Editing a minibinder against a Halomonadaceae oxidoreductase protein

A tryptophan on a loop is the most distinctive residue of this site, which also takes in strands and a helix bearing neighboring histidines. The target is an oxidoreductase molybdopterin-binding domain-containing protein from Halomonadaceae, possibly a single domain of it.

Target sequence: MKVRGLVFRDLLEHHFGRVPTELLFQAWDDYEVSLGGWDDANWILVTHQNGKPLSLRERGPIRLVERDYGDRDATNLRNFNDWVWMIRSIEAVR

Starting minibinder, 87 residues: QIPPNRLDFGFGPAGELSPEEEEYYRELAELLKDPDSSAAVARLASRMSYEQLKRVSGRLPEDVGLSEEFFTIFTLANFERLVEASQ

The predicted pose of the binder on its target:
């Protein structure tokens, strides 16, 4: 499986001028979650898988994932509660 | 306007478009009917600033209809503009 994206921490530094300690995510289906811990190069914003844009069935079009998730089973979404998908907006809370 | 406290990949507000932006809108709306259009949408979007893309997008929810493919392609175009601005 081959993914394409960018390092989330770098995007946050560029856009906000810092890495916010807490972000509010809003998805296209109105799901919202506020999460911290983003000062970590392990988070990748993914847009493509195997050379193709992510569909909504693949939790796209933009999905936040871990680069290194150890030995967790990547096919079991319950192992990845902090993975954020279908992202519409990201707001700095703190 | 773009809030400095937010990364926003969604539609812009509805509003008035310049004649040039009207032409971009018509091209974009036609391309978004085709689920295989992401490269073409990206090329069209590269001719606009992020602010122009946001203004053009404000009309899309009323005119084009909202399909899974539409959301995917548009969000990626918006993302690519933001990534380009990050470099």
């Amino acid at each position: 499986m081959k993914v394409r994206g960018l390092v989330f921490r770098d995007l946050l530094e560029h856009h906000f001028g810092r890495v916010p300690t807490e972000l509010l995510f809003q998805a296209w289906d109105d799901y919202e979650v506020s999460l911290g811990g983003w000062d970590d190069a392990n988070w990748i914003l993914v847009t493509h898988q195997n050379g193709k844009p992510l569909s909504l069935r693949e939790r796209g079009p933009i999905r936040l994932v871990e680069r290194d998730y150890g030995d967790r089973d990547a096919t079991n979404l319950r192992n990845f509660n902090d993975w954020v998908w279908m992202i519409r907006s990201i707001e700095a809370v703190r | 306007q773009i809030p400095p406290n937010r990364l926003d990949f969604g539609f812009g507000p509805a509003g008035e478009l310049s004649p040039e932006e009207e032409e971009y809108y018509r091209e974009l709306a036609e391309l978004l009917k085709d689920p295989d259009s992401s490269a073409a949408v990206a090329r069209l979007a590269s001719r606009m600033s992020y602010e122009q893309l946001k203004r053009v997008s404000g009309r899309l929810p009323e005119d084009v209809g909202l399909s899974e493919e539409f959301f995917t392609i548009f969000t990626l175009a918006n993302f690519e503009r933001l990534v380009e601005a990050s470099q």

The binder's first strand and its flanking loops pair backbone to backbone with target Arg88, Ile90 and Ala92, while its fourth helix lies across a largely nonpolar surface. All structures here are computed, and every outcome is a prediction drawn from a modeled interface, not a measurement. Each design is made from the best one so far, called the reference, and compared with it.

1. Binder Phe11 grazes target Trp28 from a loop, and the backbone of binder Ser86, in the fourth helix, hydrogen-bonds to target His14. What does Phe11Gly/Ser86Tyr do? Prediction: Computed binding goes down, and the starting design remains the reference. The variant has no reliable placement on the target. Glycine may loosen the loop, or tyrosine may crowd the target's histidines, but the two effects cannot be separated.

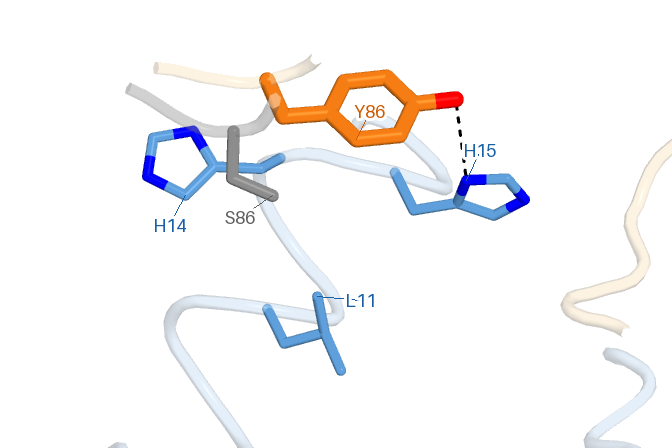
Ser86Tyr beside target Leu11, His14 and His15, with the old side chain gray, the new one orange and target residues blue. In every panel, a dashed line is a polar contact in that particular model; some don't hold up in repeat predictions, and the text doesn't count them.

2. Binder Pro4, in a loop, brushes target His15 and Phe16, while Ala42, in the binder's second helix, makes no lasting target contact. How does Pro4Arg/Ala42Glu fare? Prediction: It comes out ahead and becomes the reference. Arg4 hydrogen-bonds to the backbone of target His15, and Glu42 stays off the interface. Binder Phe9 also gains contact with target Ile90, and binder Thr75 with target Trp28. Arginine offers reach and hydrogen-bond donors that proline lacks, which may help, though neither edit is tested alone.

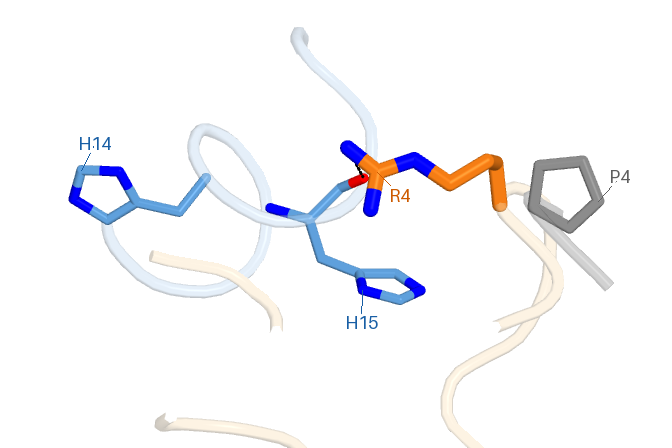
Pro4Arg with target His14 and His15.

3. Neither Arg43, in the binder's second helix, nor Gln52, in its third, touches the target steadily. What follows from Arg43Ala/Gln52Glu? Prediction: Computed binding drops sharply, and the edits are discarded. No dependable arrangement of the complex emerges, and the old contacts do not explain why. Both edits make the binder more negative, which might disturb its own fold or its electrostatic match with the target.

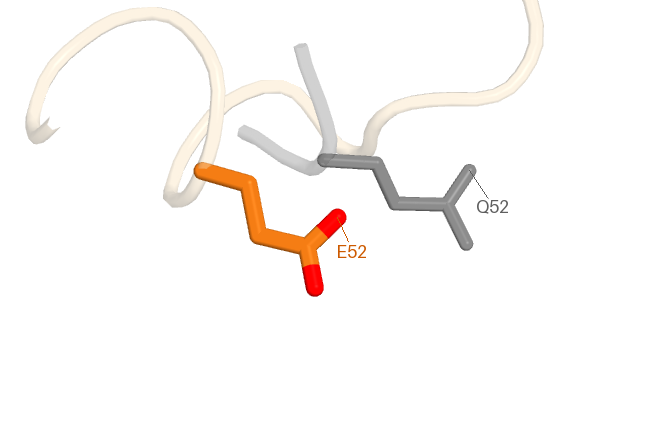
Gln52Glu, with no target residue near enough to draw.

4. Binder Asn5, in a loop, pairs its backbone with that of target Ala92, and binder Leu76, in the fourth helix, rests on target Thr47, Pro53 and Pro61. Where does Asn5Asp/Leu76Phe land? Prediction: It comes out behind the reference. Asp5 keeps the backbone bond but puts a negative charge near target Glu91. Phe76 meets target Thr47 and His48 and leaves the prolines, while binder Thr72 gains contact with target Pro53 and a bond to the backbone of target Leu54. Charge repulsion, a poorly fitting ring or both could be responsible.

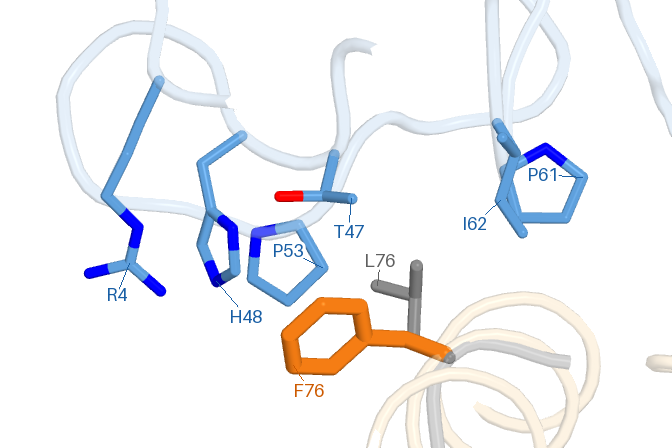
Leu76Phe among target Thr47, His48, Pro53, Pro61 and Ile62.

5. Leu7, on the binder's first strand, nestles among target Leu11, His15, Phe16 and Ile90 and shares a backbone hydrogen bond with Ile90. What happens with Leu7Ser? Prediction: The design falls far behind and is set aside. Its position on the target becomes uncertain. Small, polar serine probably cannot fill the nonpolar hollow that leucine occupies, leaving the strand pairing with little support.

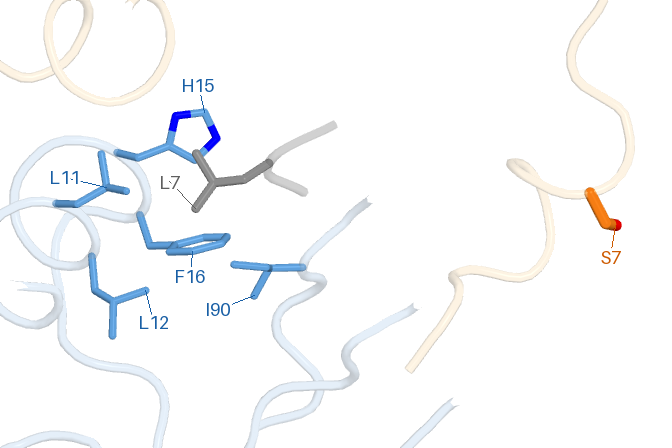
Leu7Ser laid onto the reference pose, with target Leu11, His15, Phe16 and Ile90.

6. The binder's own Pro61, in its third helix, has no persistent contact with the target. What is the effect of Pro61His? Prediction: Computed binding goes up by a large margin, making this the new reference. His61 also stays clear of the target, and binder Phe9 loses its contact with target Ile90, so the contacts do not account for the gain. Proline lacks the backbone NH used in helical hydrogen bonds, and replacing it may let the binder settle into a more suitable shape.

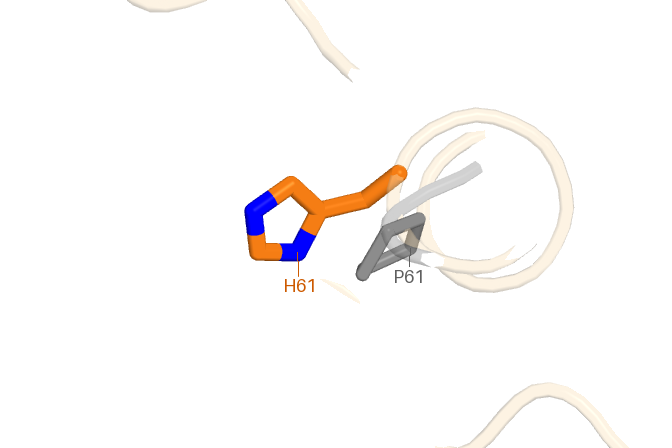
Binder edit Pro61His, with no target residue within drawing range.

7. Glu68, in the binder's fourth helix, leans against target Leu56. How does the charge reversal Glu68Arg compare? Prediction: Computed binding goes down, so glutamate stays. Arg68 still touches Leu56, but binder Phe71 loses contact with target Pro61. The new positive charge may be unwelcome near target Arg57, although the contacts show no direct repulsion.

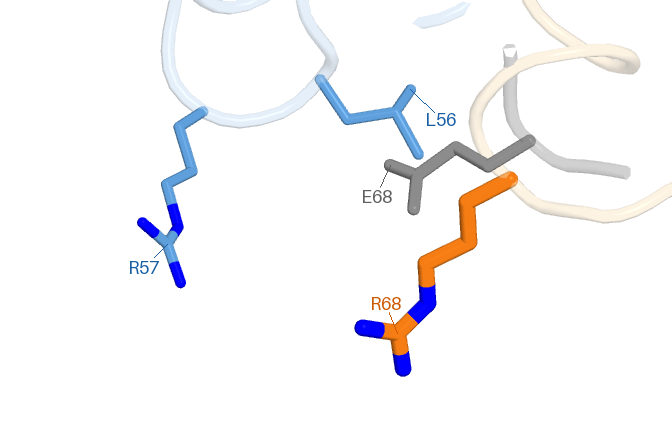
Glu68Arg next to target Leu56 and Arg57.

8. Binder Leu76 still sits against target Thr47, Pro53 and Pro61. What does Leu76Met do on its own? Prediction: It comes out far behind, and leucine is retained. Met76 touches target Thr47, His48 and Pro61 but not Pro53, and binder Glu68 gains a bond to the backbone of target Arg57. Both methionine and phenylalanine trade Pro53 for His48, suggesting that leucine's compact, branched shape suits this patch better than a longer nonpolar side chain.

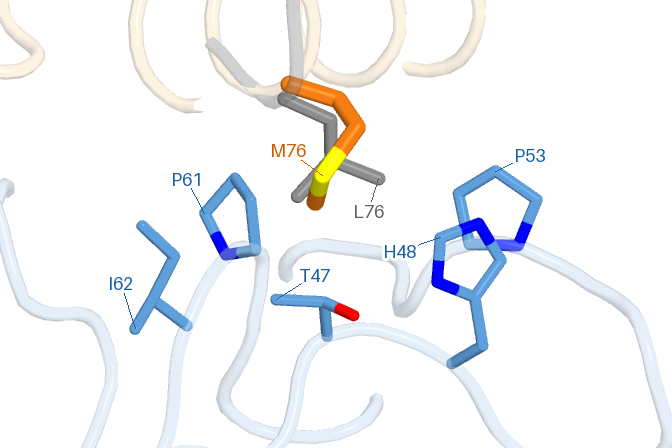
Leu76Met with target Thr47, His48, Pro53, Pro61 and Ile62.

9. In the current reference, binder Arg4 only skims target His15 and Phe16, and Asp8, on the binder's first strand, lightly touches target Arg88 and Ser89. What comes of Arg4Ser/Asp8Glu? Prediction: Computed binding falls steeply, and neither edit is kept. Both new residues make the same faint contacts. Binder Phe9 regains target Ile90, and binder Gly10 and Glu68 bond to the backbones of target Arg88 and Leu56, respectively. Binder Thr75 loses target Trp28, which may matter, but these mixed changes do not readily explain so large a drop.

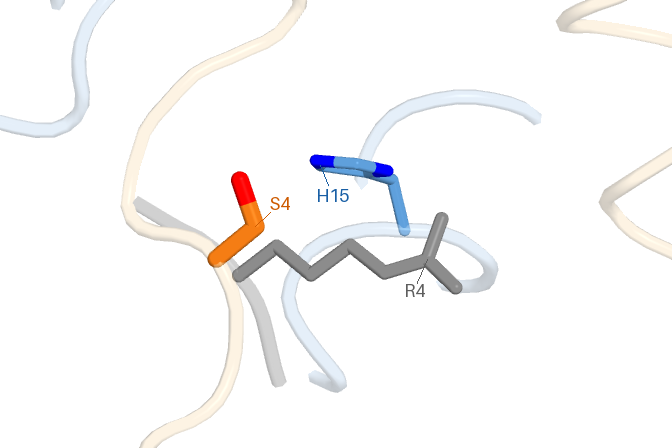
Arg4Ser near target His15.

10. Val83, toward the end of the binder's fourth helix, contacts target Leu6. How does Val83Trp turn out? Prediction: The design comes out behind, leaving the reference unchanged. Trp83 lies against target Leu11 and His14 instead of Leu6. Binder Phe79 gains target Leu45 and binder Gln87 gains target His14, while binder Arg6 loses target Ser89. The large ring probably cannot fit where valine does, and its new contacts seem not to compensate.

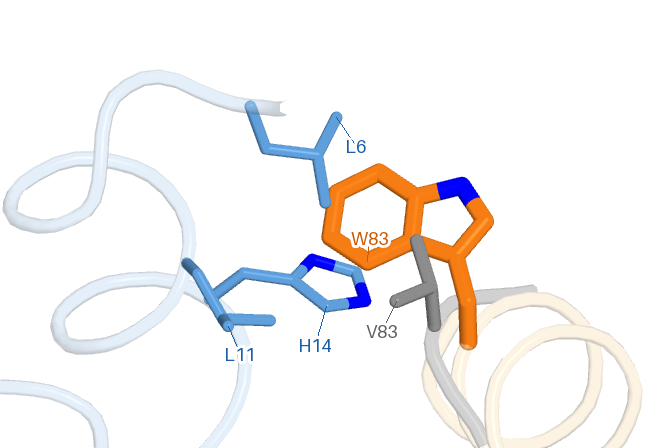
Val83Trp alongside target Leu6, Leu11 and His14.

11. Binder Asn5 now hydrogen-bonds to target Glu91 as well as pairing with target Ala92, and binder Leu7 fills the hollow formed by target Leu11, His15, Phe16 and Ile90. What does Asn5Gln/Leu7Thr bring? Prediction: Computed binding goes far down, and the pair is dropped. The modeling yields no trustworthy bound position. As with serine, a smaller, more polar residue at position 7 is a plausible cause, but the longer glutamine may also contribute.

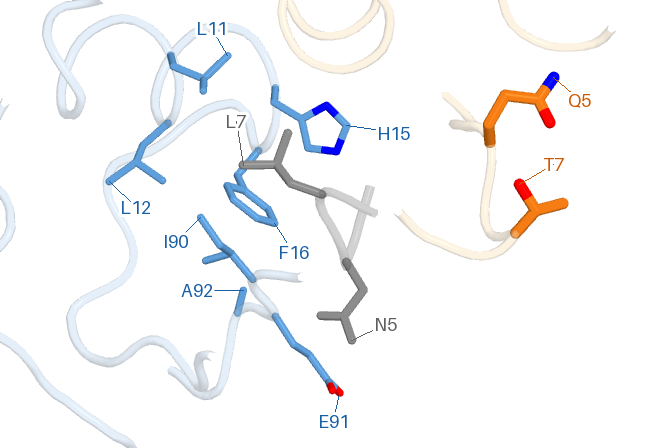
Asn5Gln/Leu7Thr laid onto the reference pose, with target Leu11, His15, Phe16, Ile90, Glu91 and Ala92.

12. Leu82, in the binder's fourth helix, makes only glancing contact with target His15. What is expected of Leu82His? Prediction: It ends up far behind and is not carried forward. His82 touches His15 just as lightly. Binder Asn5 and Glu68 gain bonds to the target backbone, but binder Phe9 loses target Ile87 and binder Val83 loses target Leu6. Leucine may help position these nonpolar side chains in a way that the more polar histidine cannot.

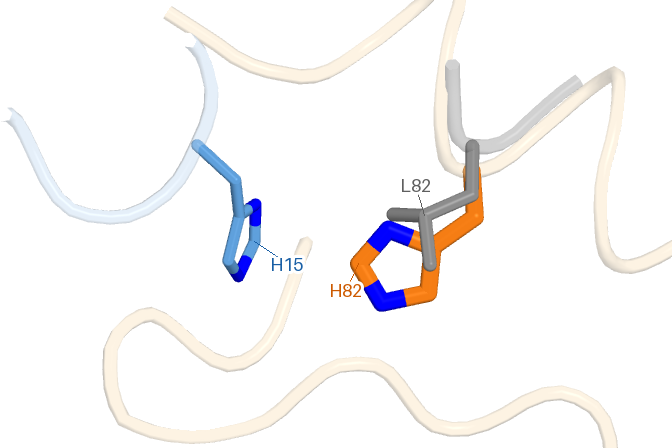
Leu82His beside target His15.

13. Binder Leu7 meets target Leu11, His15, Phe16 and Ile90 through a side chain the same size as isoleucine's. How does Leu7Ile fare? Prediction: There is a large fall in computed binding, so leucine remains. Ile7 keeps the backbone bond to target Ile90 and still touches Leu11, His15 and Phe16, but its packing against Ile90 is gone. Isoleucine branches closer to the backbone, so the hollow appears to select for shape as well as nonpolar bulk.

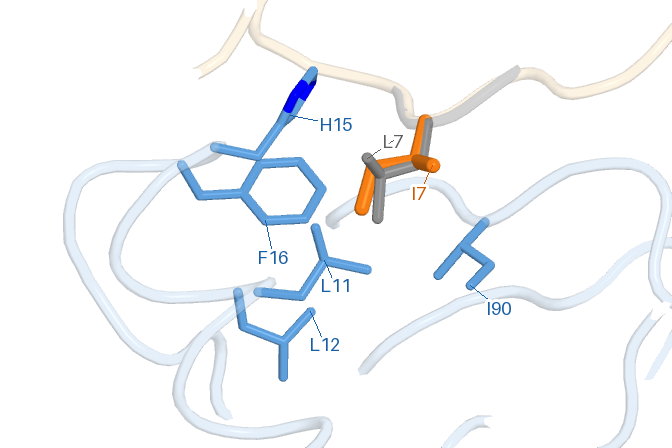
Leu7Ile among target Leu11, Leu12, His15, Phe16 and Ile90.

14. Thr72, in the binder's fourth helix, rests against target Pro61. What changes with Thr72Gln? Prediction: Computed binding decreases, and the reference stands. Gln72 keeps that contact, reaches target Ser55 and bonds to the backbone of target Leu54, while binder Gly10 pairs with target Arg88. However, binder Phe71 loses target Leu56 and Pro61, and binder Arg6 loses target Ser89. The added hydrogen bonds, which must compete with water, may be worth less than the lost packing.

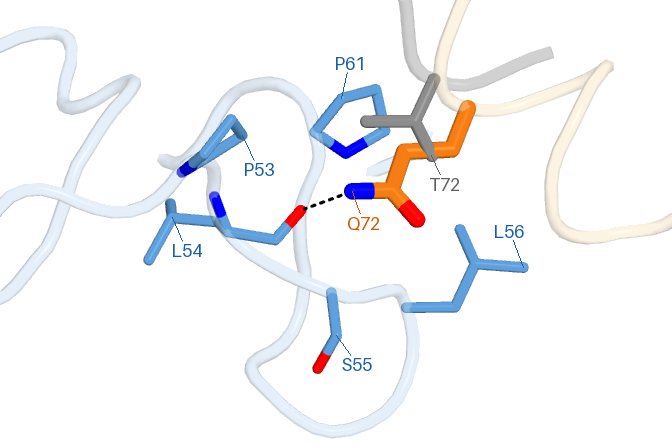
Thr72Gln with target Pro53, Leu54, Ser55, Leu56 and Pro61.

15. Binder Arg4 brushes target His15 and Phe16, while binder Phe9, in the loop after the first strand, lies against target Ile62, Ile87 and Arg88 and pairs with the Arg88 backbone. Where does Arg4Asn/Phe9Lys land? Prediction: It comes out far behind, and both edits are discarded. The binder cannot be placed with any certainty. Putting charged lysine against the isoleucines is probably costly, though the loss of Arg4 could share the blame.

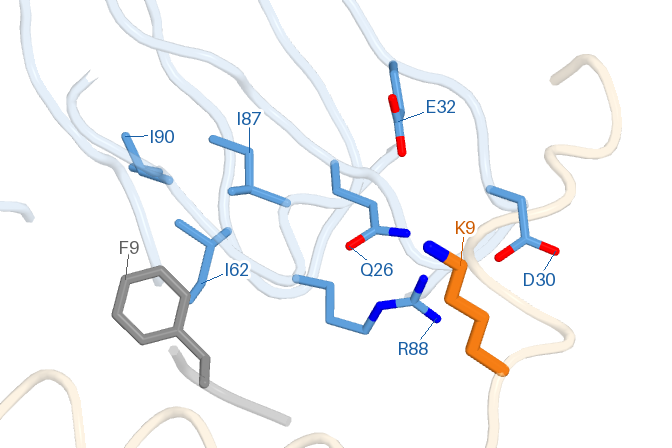
Phe9Lys laid onto the reference pose, with target residues including Ile62, Ile87, Arg88 and Ile90.

16. On the binder's first strand, Arg6 lies along target Ser89 and Glu91 and bonds through its backbone to target His15. In its fourth helix, Thr75 touches target Trp28 and Pro61. What does Arg6Lys/Thr75Asp do? Prediction: Computed binding goes down sharply, and the reference holds. No reliable complex is available to inspect. Aspartate would bring a charge against nonpolar rings, and lysine keeps arginine's charge but lacks its broad, flat tip, so either edit might be at fault.

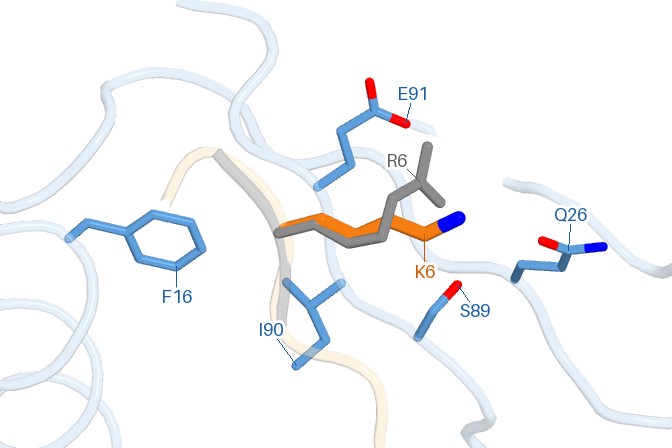
Arg6Lys near target Phe16, Gln26, Ser89, Ile90 and Glu91.

17. The ring of binder Phe9 sits against target Ile62, Ile87 and Arg88. What happens when Phe9Tyr adds a hydroxyl? Prediction: The design falls far behind, and phenylalanine stays. Tyr9 keeps those contacts and the backbone pairing, and adds a hydrogen bond to the backbone of target Ile87. Binder Glu68 also bonds to the backbone of target Leu56. Yet binder Thr72 and Leu76 both lose target Pro61, and binder Arg6 loses target Ser89. Accommodating a polar tip here may disturb the neighboring packing, a reading consistent with the lysine design.

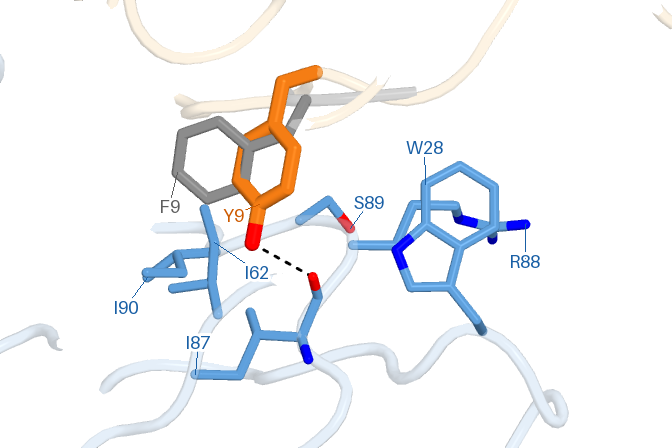
Phe9Tyr with target Trp28, Ile62, Ile87, Arg88, Ser89 and Ile90.

The best design overall is design 6, which carries Pro4Arg/Ala42Glu/Pro61His. It comes out far ahead of the start in the prediction, and its interface is modeled with confidence.

Final sequence: QIPRNRLDFGFGPAGELSPEEEEYYRELAELLKDPDSSAAVERLASRMSYEQLKRVSGRLHEDVGLSEEFFTIFTLANFERLVEASQ

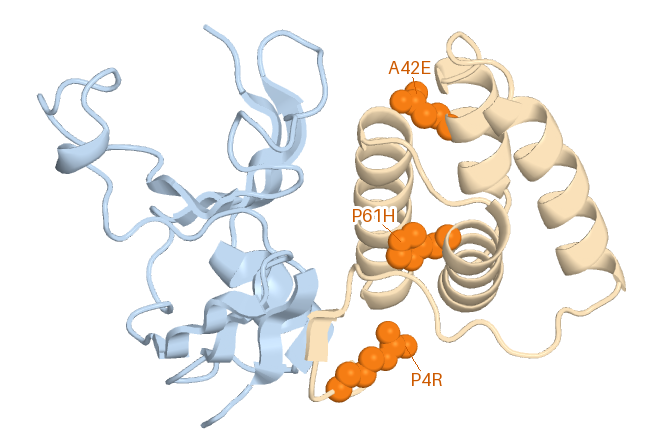
The final complex, with the target pale blue, the binder pale orange and the side chains changed by Pro4Arg/Ala42Glu/Pro61His as orange spheres.

The predictions favor a binder that pairs its backbone with target Arg88, Ile90 and Ala92 and supports that pairing with closely fitted nonpolar side chains. These are leucine at binder position 7, against target Leu11, His15, Phe16 and Ile90, and phenylalanine at position 9, against target Ile62 and Ile87. Along the binder's fourth helix, they favor Glu68 by target Leu56, Thr72 on target Pro61, Leu76 by target Thr47 and Pro53, and a small Val83 on target Leu6. Binder Phe71 and Thr75 cover target Trp28, and binder Phe79 covers target Leu6, Thr47 and Ile62, though no edit isolates their contributions.

At the rim and beyond it, the predictions favor binder Leu82, histidine over proline at binder position 61, and binder Arg4 with Glu42 as a pair. They argue against polar or charged groups at the nonpolar anchors, longer side chains at binder positions 72, 76 and 83, and arginine at position 68. Even a conservative swap or an extra hydrogen bond can accompany weaker computed binding when the existing packing is disturbed.